# Tuning a nanobody against a Bacillus ArsR regulator

The target, an ArsR family transcriptional regulator from Bacillus: MKCLYTYKKQAEILNKIGHPVRLCILQQLIQRGSCSVTELRNLLGIPQSTTSQHLGVLKSLDIVRCRNEGVMKIYKIYNEEVKRIVTILMKV

The starting nanobody: QVQLQESGGGLVQAGGSLRLSCAASGSIISDVNGTWYRQAPGKQREWVATMSDNGFITYASSVEGRFTLSRDNAKNTVYLQMNSLKPEDTAVYYCNLRRGAGSYWGQGTQVTVSS

Predicted starting complex, target first:
């Protein structure tokens, strides 16, 4: 049934953002527009390696992208539909 | 060097309106994220609203429908229109502009809403 393949990417995106830490990361990126890994670590109160692992998951699905600014990596939400979804969730 | 000046705070009765301004000097306001925070005495700083660098606007649930964020790039200024003010909105309001790793803060402007 072709319907089962139509939503595979969307379902994976929803599955990957459906994690408390990753939702918190996305919330901070919405509220601040962009963040470094160090800023996210400090805001969330978790290890930097853990923060980077969660960012890696989001980056692998093109939900977030980073750019280098000097020695820092600056992340922001790239997927505008994810931004809208998380904004709705922040109101609940 | 970017310098921010907030203005437009003051004393207003509940139900009233104020318009806060955050004027930036030096750097271009385009390609920045503009955020308002507020802090009441003895409380933690609270996020109010953000305009992202692509123009997407997000509000805290406590202010949505009452506050409106806007920007005037020609004047290098971000505005927060606050309507239907409540005593709970009493706080020092801070403007924050972010561009990449840069983060710039204003000095804050007092908003006091009397009942």
């Amino acid at each position: 049934m072709k319907c089962l393949y139509t939503y595979k990417k969307q379902a994976e995106i929803l599955n990957k953002i459906g994690h408390p830490v990753r939702l918190c990361i996305l919330q901070q990126l919405i509220q601040r527009g962009s963040c470094s890994v160090t800023e996210l670590r400090n805001l969330l109160g978790i290890p930097q390696s853990t923060t980077s692992q969660h960012l890696g998951v989001l980056k692998s699905l093109d939900i977030v992208r980073c750019r280098n600014e000097g020695v820092m990596k600056i992340y922001k939400i790239y997927n505008e539909e994810v931004k809208r979804i998380v904004t709705i969730l922040m109101k609940v | 060097q970017v310098q921010l000046q907030e203005s437009g705070g003051g004393l207003v009765q509940a139900g009233g309106s104020l318009r806060l301004s955050c004027a930036a000097s030096g750097s271009i306001i385009s390609d920045v994220n503009g955020t308002w925070y507020r802090q009441a005495p003895g409380k933690q700083r609270e996020w109010v609203a953000t305009m992202s660098d692509n123009g997407f606007i997000t509000y805290a649930s406590s202010v949505e429908g009452r506050f409106t964020l806007s920007r005037d790039n020609a004047k290098n200024t971000v505005y927060l229109q606050m309507n239907s003010l409540k005593p709970e909105d009493t706080a020092v309001y801070y403007c924050n502009l972010r561009r990449g790793a840069g983060s710039y803060w204003g000095q804050g402007t007092q908003v006091t809403v009397s009942s």

The site spans a target helix ending in I30, Q31 and R32, the loop after it, a helix carrying E80 through K91, and strand residues including E69 and K76. All three of the nanobody's CDR loops meet it, along with some framework. Numbering runs sequentially along each chain, without an antibody scheme.

Every structure and binding effect here comes from prediction, not from a laboratory test. Each design is built on, and compared with, the best so far, called the parent.

## The three loops at the site

F56, in the binder's CDR2, rests against target K83 and R84. How does F56N change affinity? It probably lowers it. The model cannot place this variant with confidence. Asparagine may neither cover those long side chains nor find a useful polar contact instead.

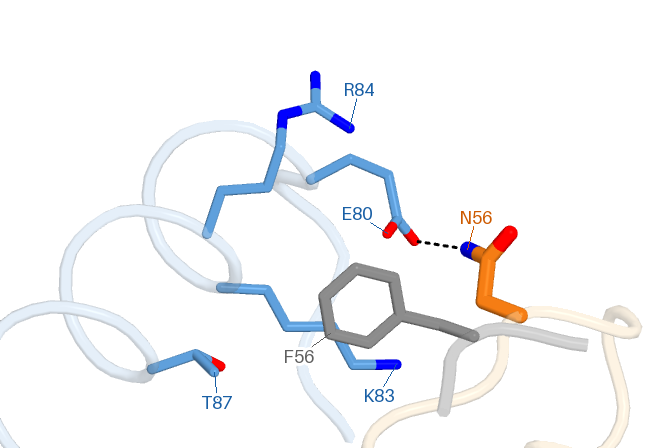
F56N near target E80, K83, R84 and T87, with the old side chain gray, the new one orange and target residues blue. Throughout, dashed lines are the polar contacts of just the one model drawn; the text follows the consensus of the predictions, so the two can differ.

In CDR1, N33 lies against target R32 and G33. Which way does N33R shift predicted affinity? Downward, with no reliable pose. A long cation beside the target's own arginine could bring both crowding and repulsion.

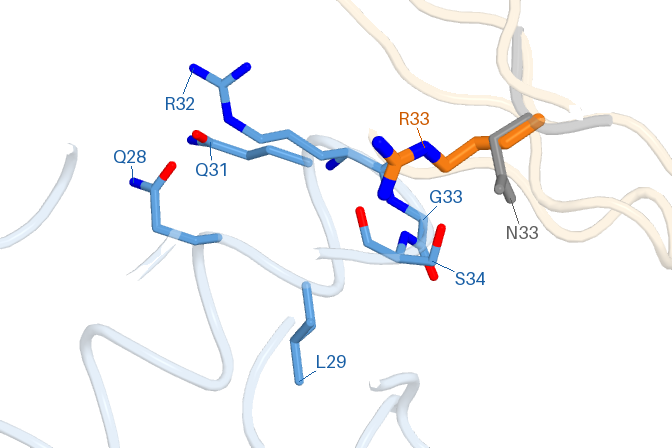
N33R laid onto the parent's pose, near target Q31, R32, G33 and S34.

G100, in CDR3, only grazes target S34, R67, E69 and I74. If we make G100F, do we lose affinity? Yes, the prediction falls, and the pose becomes uncertain. There may be no room for a ring, or the loop may need glycine's flexibility.

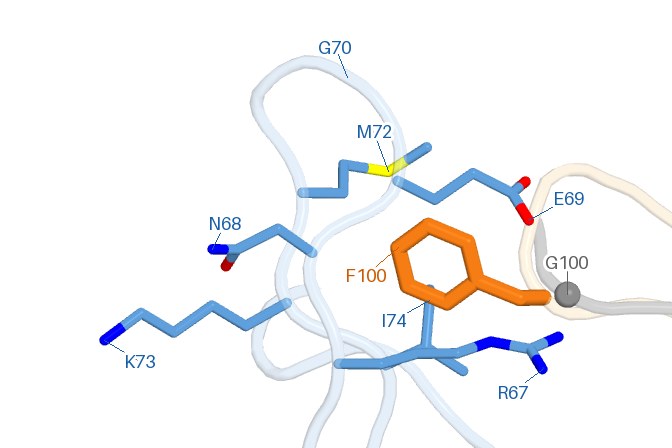
G100F laid onto the parent's pose, near target R67, E69, M72 and I74.

## CDR2 between the helices

Binder T50 packs against target Q31 and hydrogen bonds to its backbone, S52 brushes K83, F56 covers K83 and R84, and T58 touches I30 and T87. Is T50N+S52Y+F56D+T58S predicted to strengthen or weaken binding? To weaken it, leaving no trustworthy pose. Several packing surfaces change together, so no single change can take the blame.

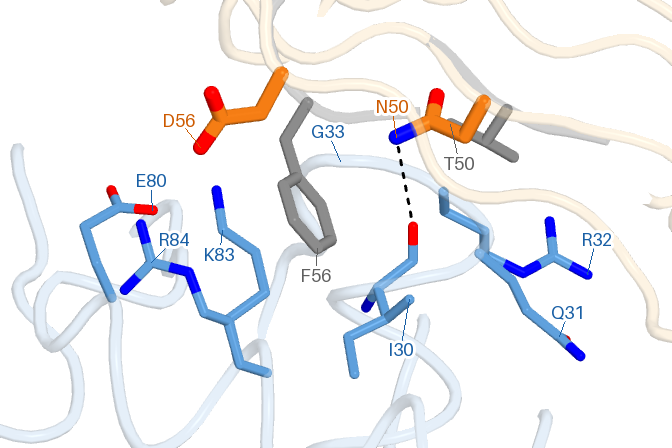
T50N and F56D, with target I30, Q31, K83 and R84.

Binder S52 makes just that glancing contact with target K83. For binding, is S52M an upgrade or a downgrade? A predicted upgrade. Methionine packs against target I30, G33 and K83, and its flexible, nonpolar chain probably fills space that serine leaves empty. S52M becomes the parent.

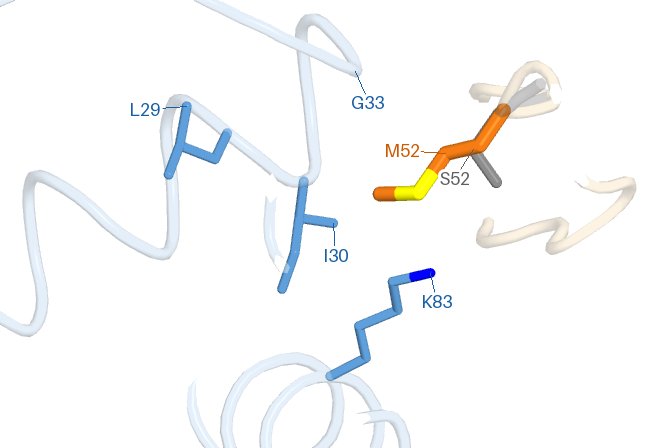
S52M among target L29, I30, G33 and K83.

Next door, binder D53 forms a salt bridge with target K76. What does D53I do to affinity? It probably lowers it sharply, and the model no longer settles on a pose. Isoleucine cannot pair with lysine's charge, which suggests the bridge is an important anchor.

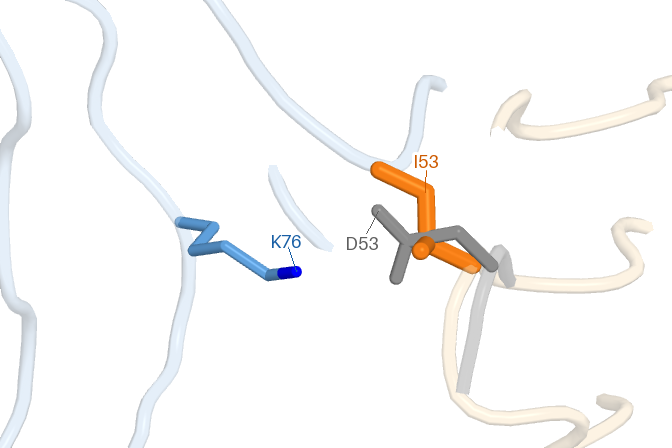
D53I laid onto the parent's pose, beside target K76.

Binder N54 hydrogen bonds to target E80. Which direction does N54Y send affinity? Likely downward, with no dependable pose. Tyrosine's polar group sits much farther from the backbone, and its ring may fit poorly among the charged residues here.

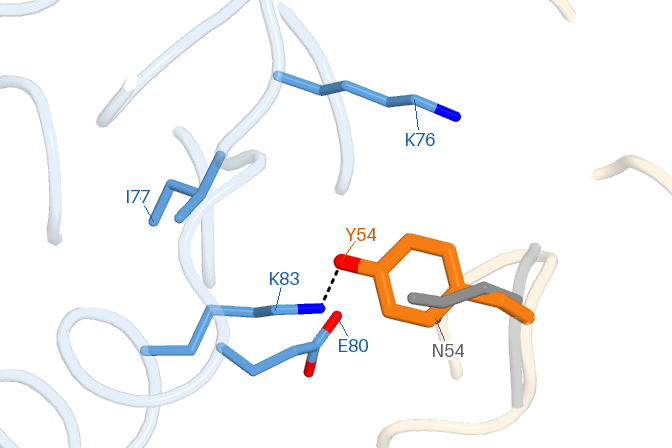
N54Y near target K76, I77, E80 and K83.

In the parent, D53 pairs with target K76, N54 bonds to E80, F56 leans on K83, and CDR3's A101 meets E69 through packing and a backbone hydrogen bond. Does D53E+N54P+F56L+A101G cost us affinity? Yes, a great deal in the prediction, and the pose is unresolved. Glutamate keeps the charge but alters its reach, while proline constrains the backbone. Either could matter, as could the other two changes.

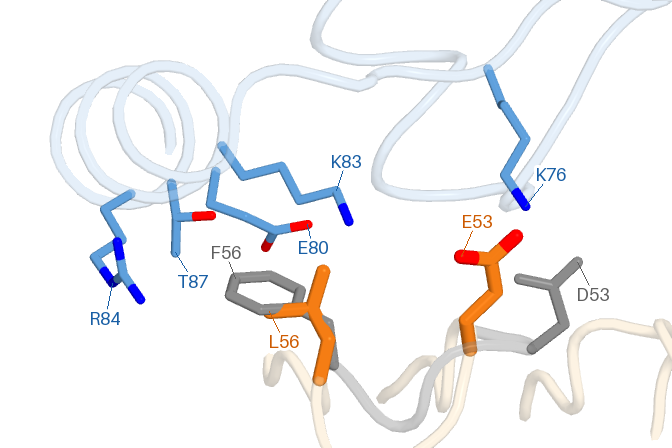
D53E and F56L laid onto the parent's pose, near target K76, E80, K83 and R84.

## The loop at target G33 and the helix at K83

Binder N33 now packs against target G33 alone. Is N33S predicted to strengthen or weaken binding? To weaken it greatly, with no convincing pose. Since both a longer and a shorter side chain fare badly, asparagine's particular shape may matter, though this modest contact hardly explains so large a drop.

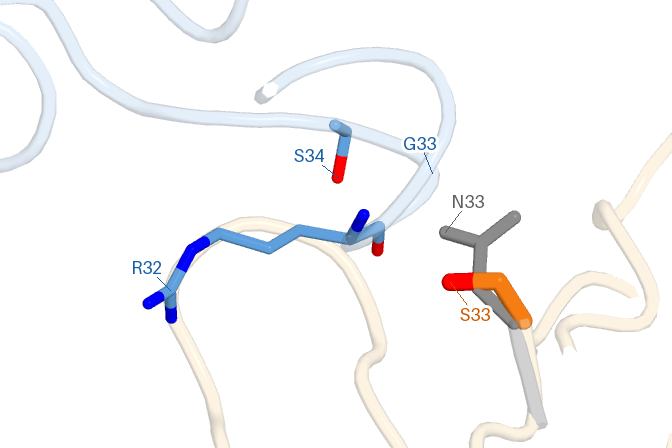
N33S laid onto the parent's pose, near target R32, G33 and S34.

Binder F56 lies against target K83. Is F56S an upgrade or a downgrade? Neither: predicted binding stays about level, and the parent stays too.

Serine hydrogen bonds to target E80 and K83. Binder N33 gains a bond to target S34, M52 reaches I77, and A101 reaches M72. Meanwhile, binder M52 loses target I30 and K83, and N54 loses its bond to E80. The gains and losses appear to cancel, so a ring at 56 is not essential on this parent.

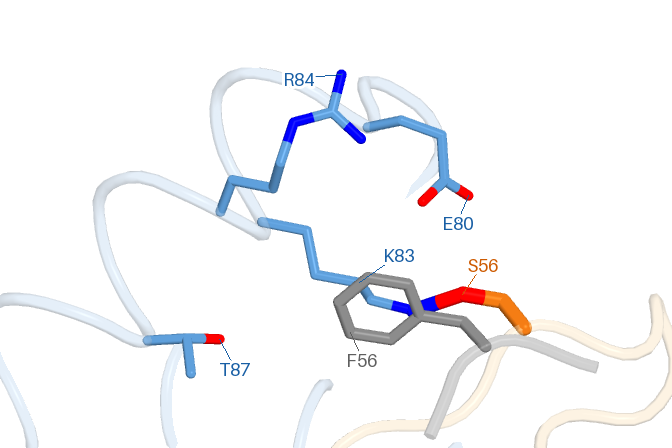
F56S near target E80, K83, R84 and T87.

## The contacts around target Q31 and R32

Binder T35 hydrogen bonds to the backbone of target Q31, N54 bonds to E80, and T58 touches I30. CDR3's R98 forms a salt bridge with target E39, bonds to the backbones of R32 and S34, and packs against R32 despite their like charges. How does T35S+N54R+T58S+R98M affect affinity? It probably lowers it steeply, and no firm pose emerges. Methionine cannot replace arginine's polar contacts, a plausible cause that this design does not isolate.

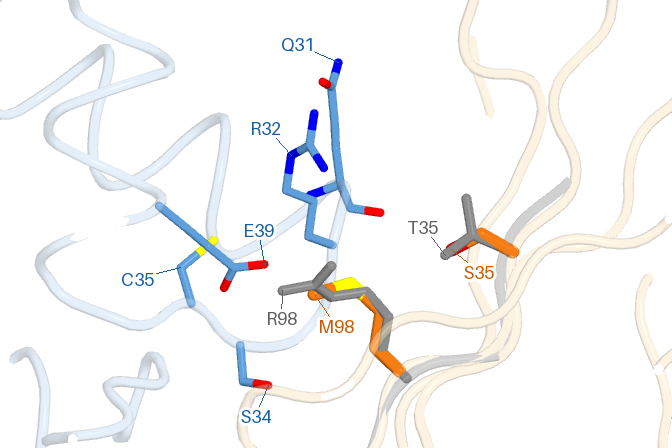
R98M and T35S laid onto the parent's pose, near target Q31, R32, S34 and E39.

Binder T35, N54 and R98 hold those same contacts, and F56 rests on target K83. Which way does T35V+N54Y+F56L+R98K move affinity? Far downward in the prediction, again without a credible pose. Valine lacks threonine's hydroxyl, and lysine keeps arginine's charge but offers fewer hydrogen bonds. N54Y is already unfavorable alone, so we cannot tell what the others add.

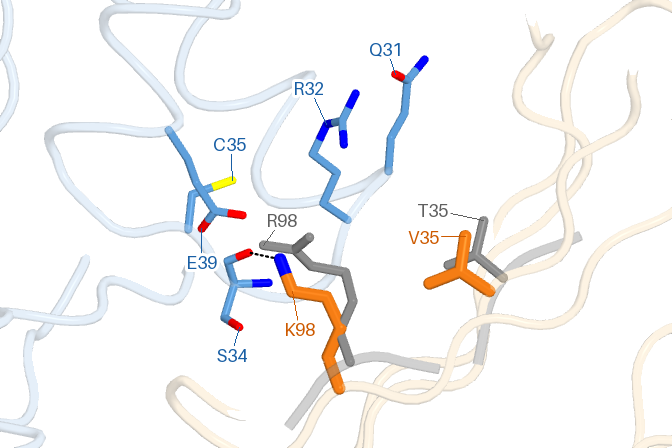
R98K and T35V, with target Q31, R32, S34 and E39.

## The helix face and the rim

Back at binder F56 and its packing against target K83, do we lose affinity with F56H? Yes, predicted affinity falls. Histidine hydrogen bonds to target E80 and K83 and packs against E80, but binder M52 loses target I30. Serine forms similar bonds and loses that contact too without an overall penalty, so these contacts do not fully explain the difference.

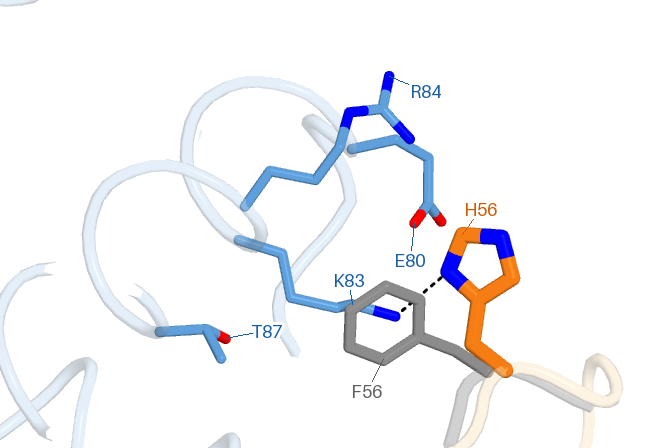
F56H near target E80, K83, R84 and T87.

S103, in the binder's CDR3, has no lasting contact with the target. Is S103N predicted to strengthen or weaken binding? To strengthen it. Asparagine makes no steady contact either, so the interface offers no explanation, although an effect on loop shape is possible. S103N joins S52M in the parent.

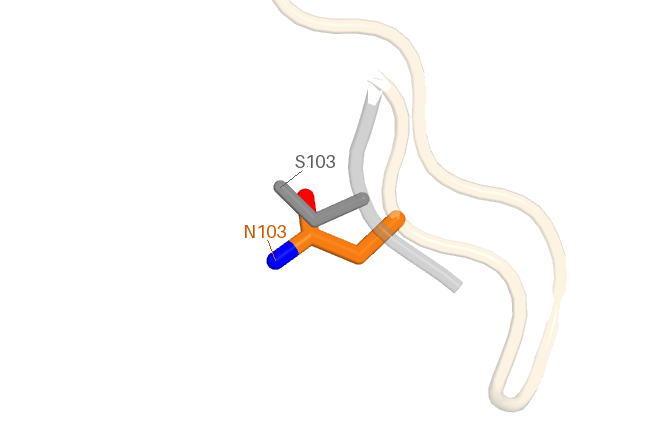
S103N, with no target residue close enough to draw.

Binder I29, in CDR1, also stays clear of the target. Is I29V an upgrade or a downgrade? A sideways move in predicted binding, so the parent keeps isoleucine. Valine stays clear too, and trimming one carbon here probably disturbs little.

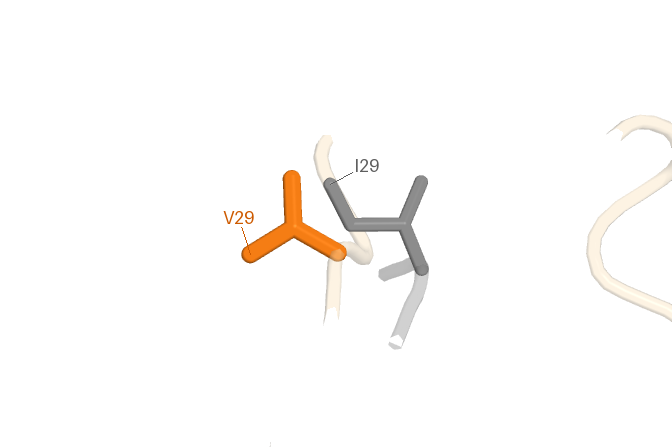
I29V, with the parent laid onto the new pose and no target residue close enough to draw.

## CDR1 and CDR2 against the target

Binder N33 still sits against target G33. How does N33T change affinity? It probably lowers it by a wide margin, and the pose is in doubt. Threonine, like serine and arginine, lacks asparagine's short amide side chain, which may suit this loop's shape or its fit to the target.

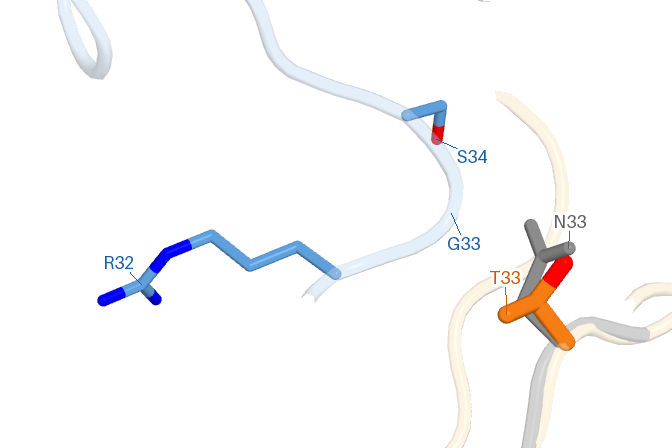
N33T laid onto the parent's pose, near target R32, G33 and S34.

Binder N54 retains its hydrogen bond to target E80. In which direction does N54D shift affinity? Likely upward. Aspartate forms a salt bridge with target K83, although it also sits near the like charge of E80. The new pairing apparently outweighs that repulsion, and unlike tyrosine, aspartate keeps asparagine's size. N54D is carried into the parent.

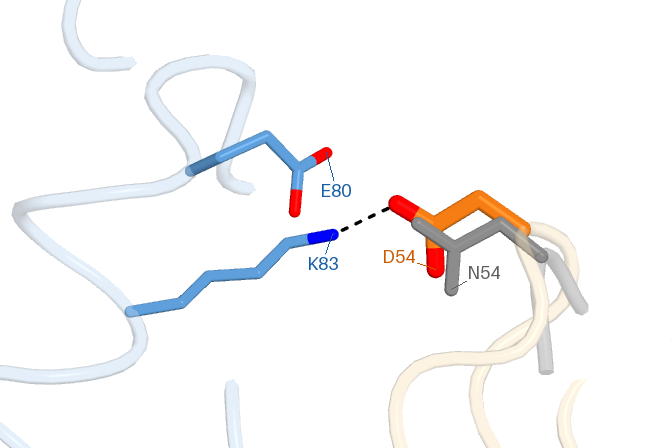
N54D with target E80 and K83.

In this parent, binder F56 packs against both target K83 and R84. If we make F56L, do we lose affinity? Yes, the predicted loss is large. Leucine keeps K83 but loses R84, while binder T58 picks up target T87 and A101 picks up I74. Leucine may offer neither the ring's broad surface nor serine's hydrogen bonds, though the contacts explain the size of the drop poorly.

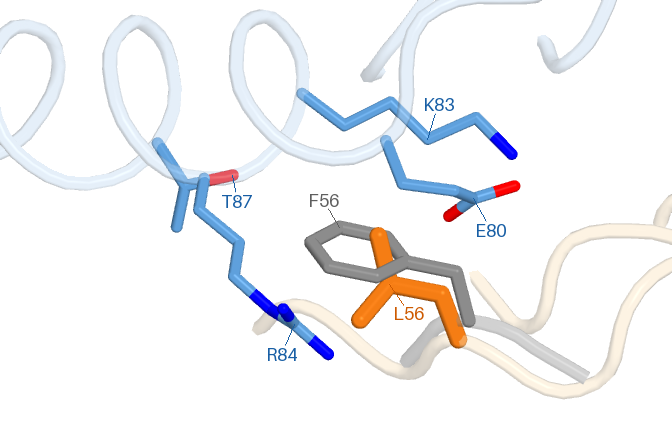
F56L near target E80, K83, R84 and T87.

Binder D31 in CDR1 and I57 in CDR2 make no steady target contact, while F56 covers target K83 and R84 and T58 touches I30. Is D31N+F56Y+I57L+T58V predicted to strengthen or weaken binding? To strengthen it, and all four changes are kept.

Y56 packs against target K83, no longer R84, and adds a hydrogen bond to T87. V58 offers target I30 a fully nonpolar partner, while binder N31 and L57 remain out of steady contact. The new bond and the hydrophobic match are both plausible contributors, but neither is tested alone.

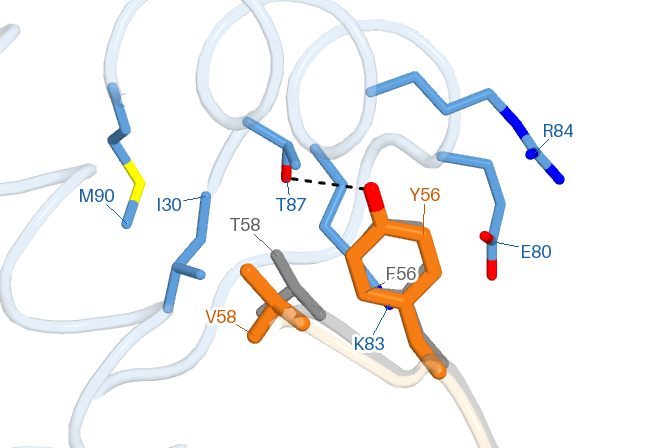
F56Y and T58V, with target I30, K83, R84 and T87.

## What this target wants

The best design combines D31N, S52M, N54D, F56Y, I57L, T58V and S103N. It is predicted to bind far better than the start, with a confidently modelled interface.

Its sequence: QVQLQESGGGLVQAGGSLRLSCAASGSIISNVNGTWYRQAPGKQREWVATMMDDGYLVYASSVEGRFTLSRDNAKNTVYLQMNSLKPEDTAVYYCNLRRGAGNYWGQGTQVTVSS

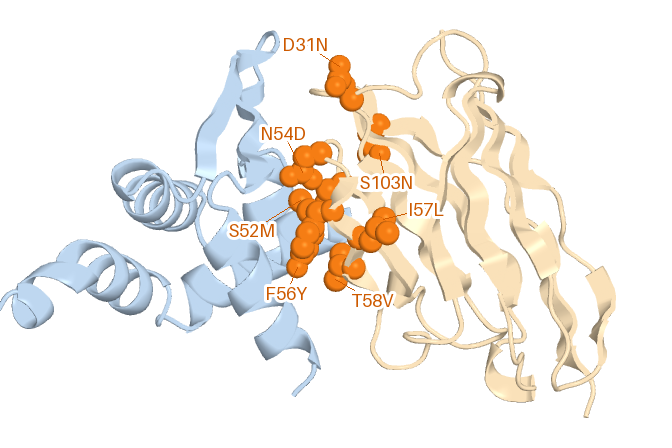
The whole final complex, with the target pale blue, the binder pale orange and side chains that differ from the start as orange spheres.

The predictions favor a CDR2 that combines nonpolar packing with short acidic side chains. Binder M52 fills the space by target I30, G33 and K83, with V58 also against I30, while D53 and D54 pair with target K76 and K83. At binder position 56, phenylalanine serves well, tyrosine features in the best combination, and serine is tolerated on the parent tested.

Around this center, binder T35 and T50 hydrogen bond to the backbone of target Q31, and R98 links target S34 and E39. Binder A101 meets target E69 and M72, while framework W47 covers target Q31 and M90 and framework E64 pairs with K91. These are sensible contacts to preserve, though none is tested by a single change. The model also prefers asparagine at binder 103, for no visible reason.

The predictions argue against replacing binder N33, trading D53's charge for a hydrophobic side chain, putting a bulky ring at 54 or 100, or using asparagine, histidine or leucine at 56.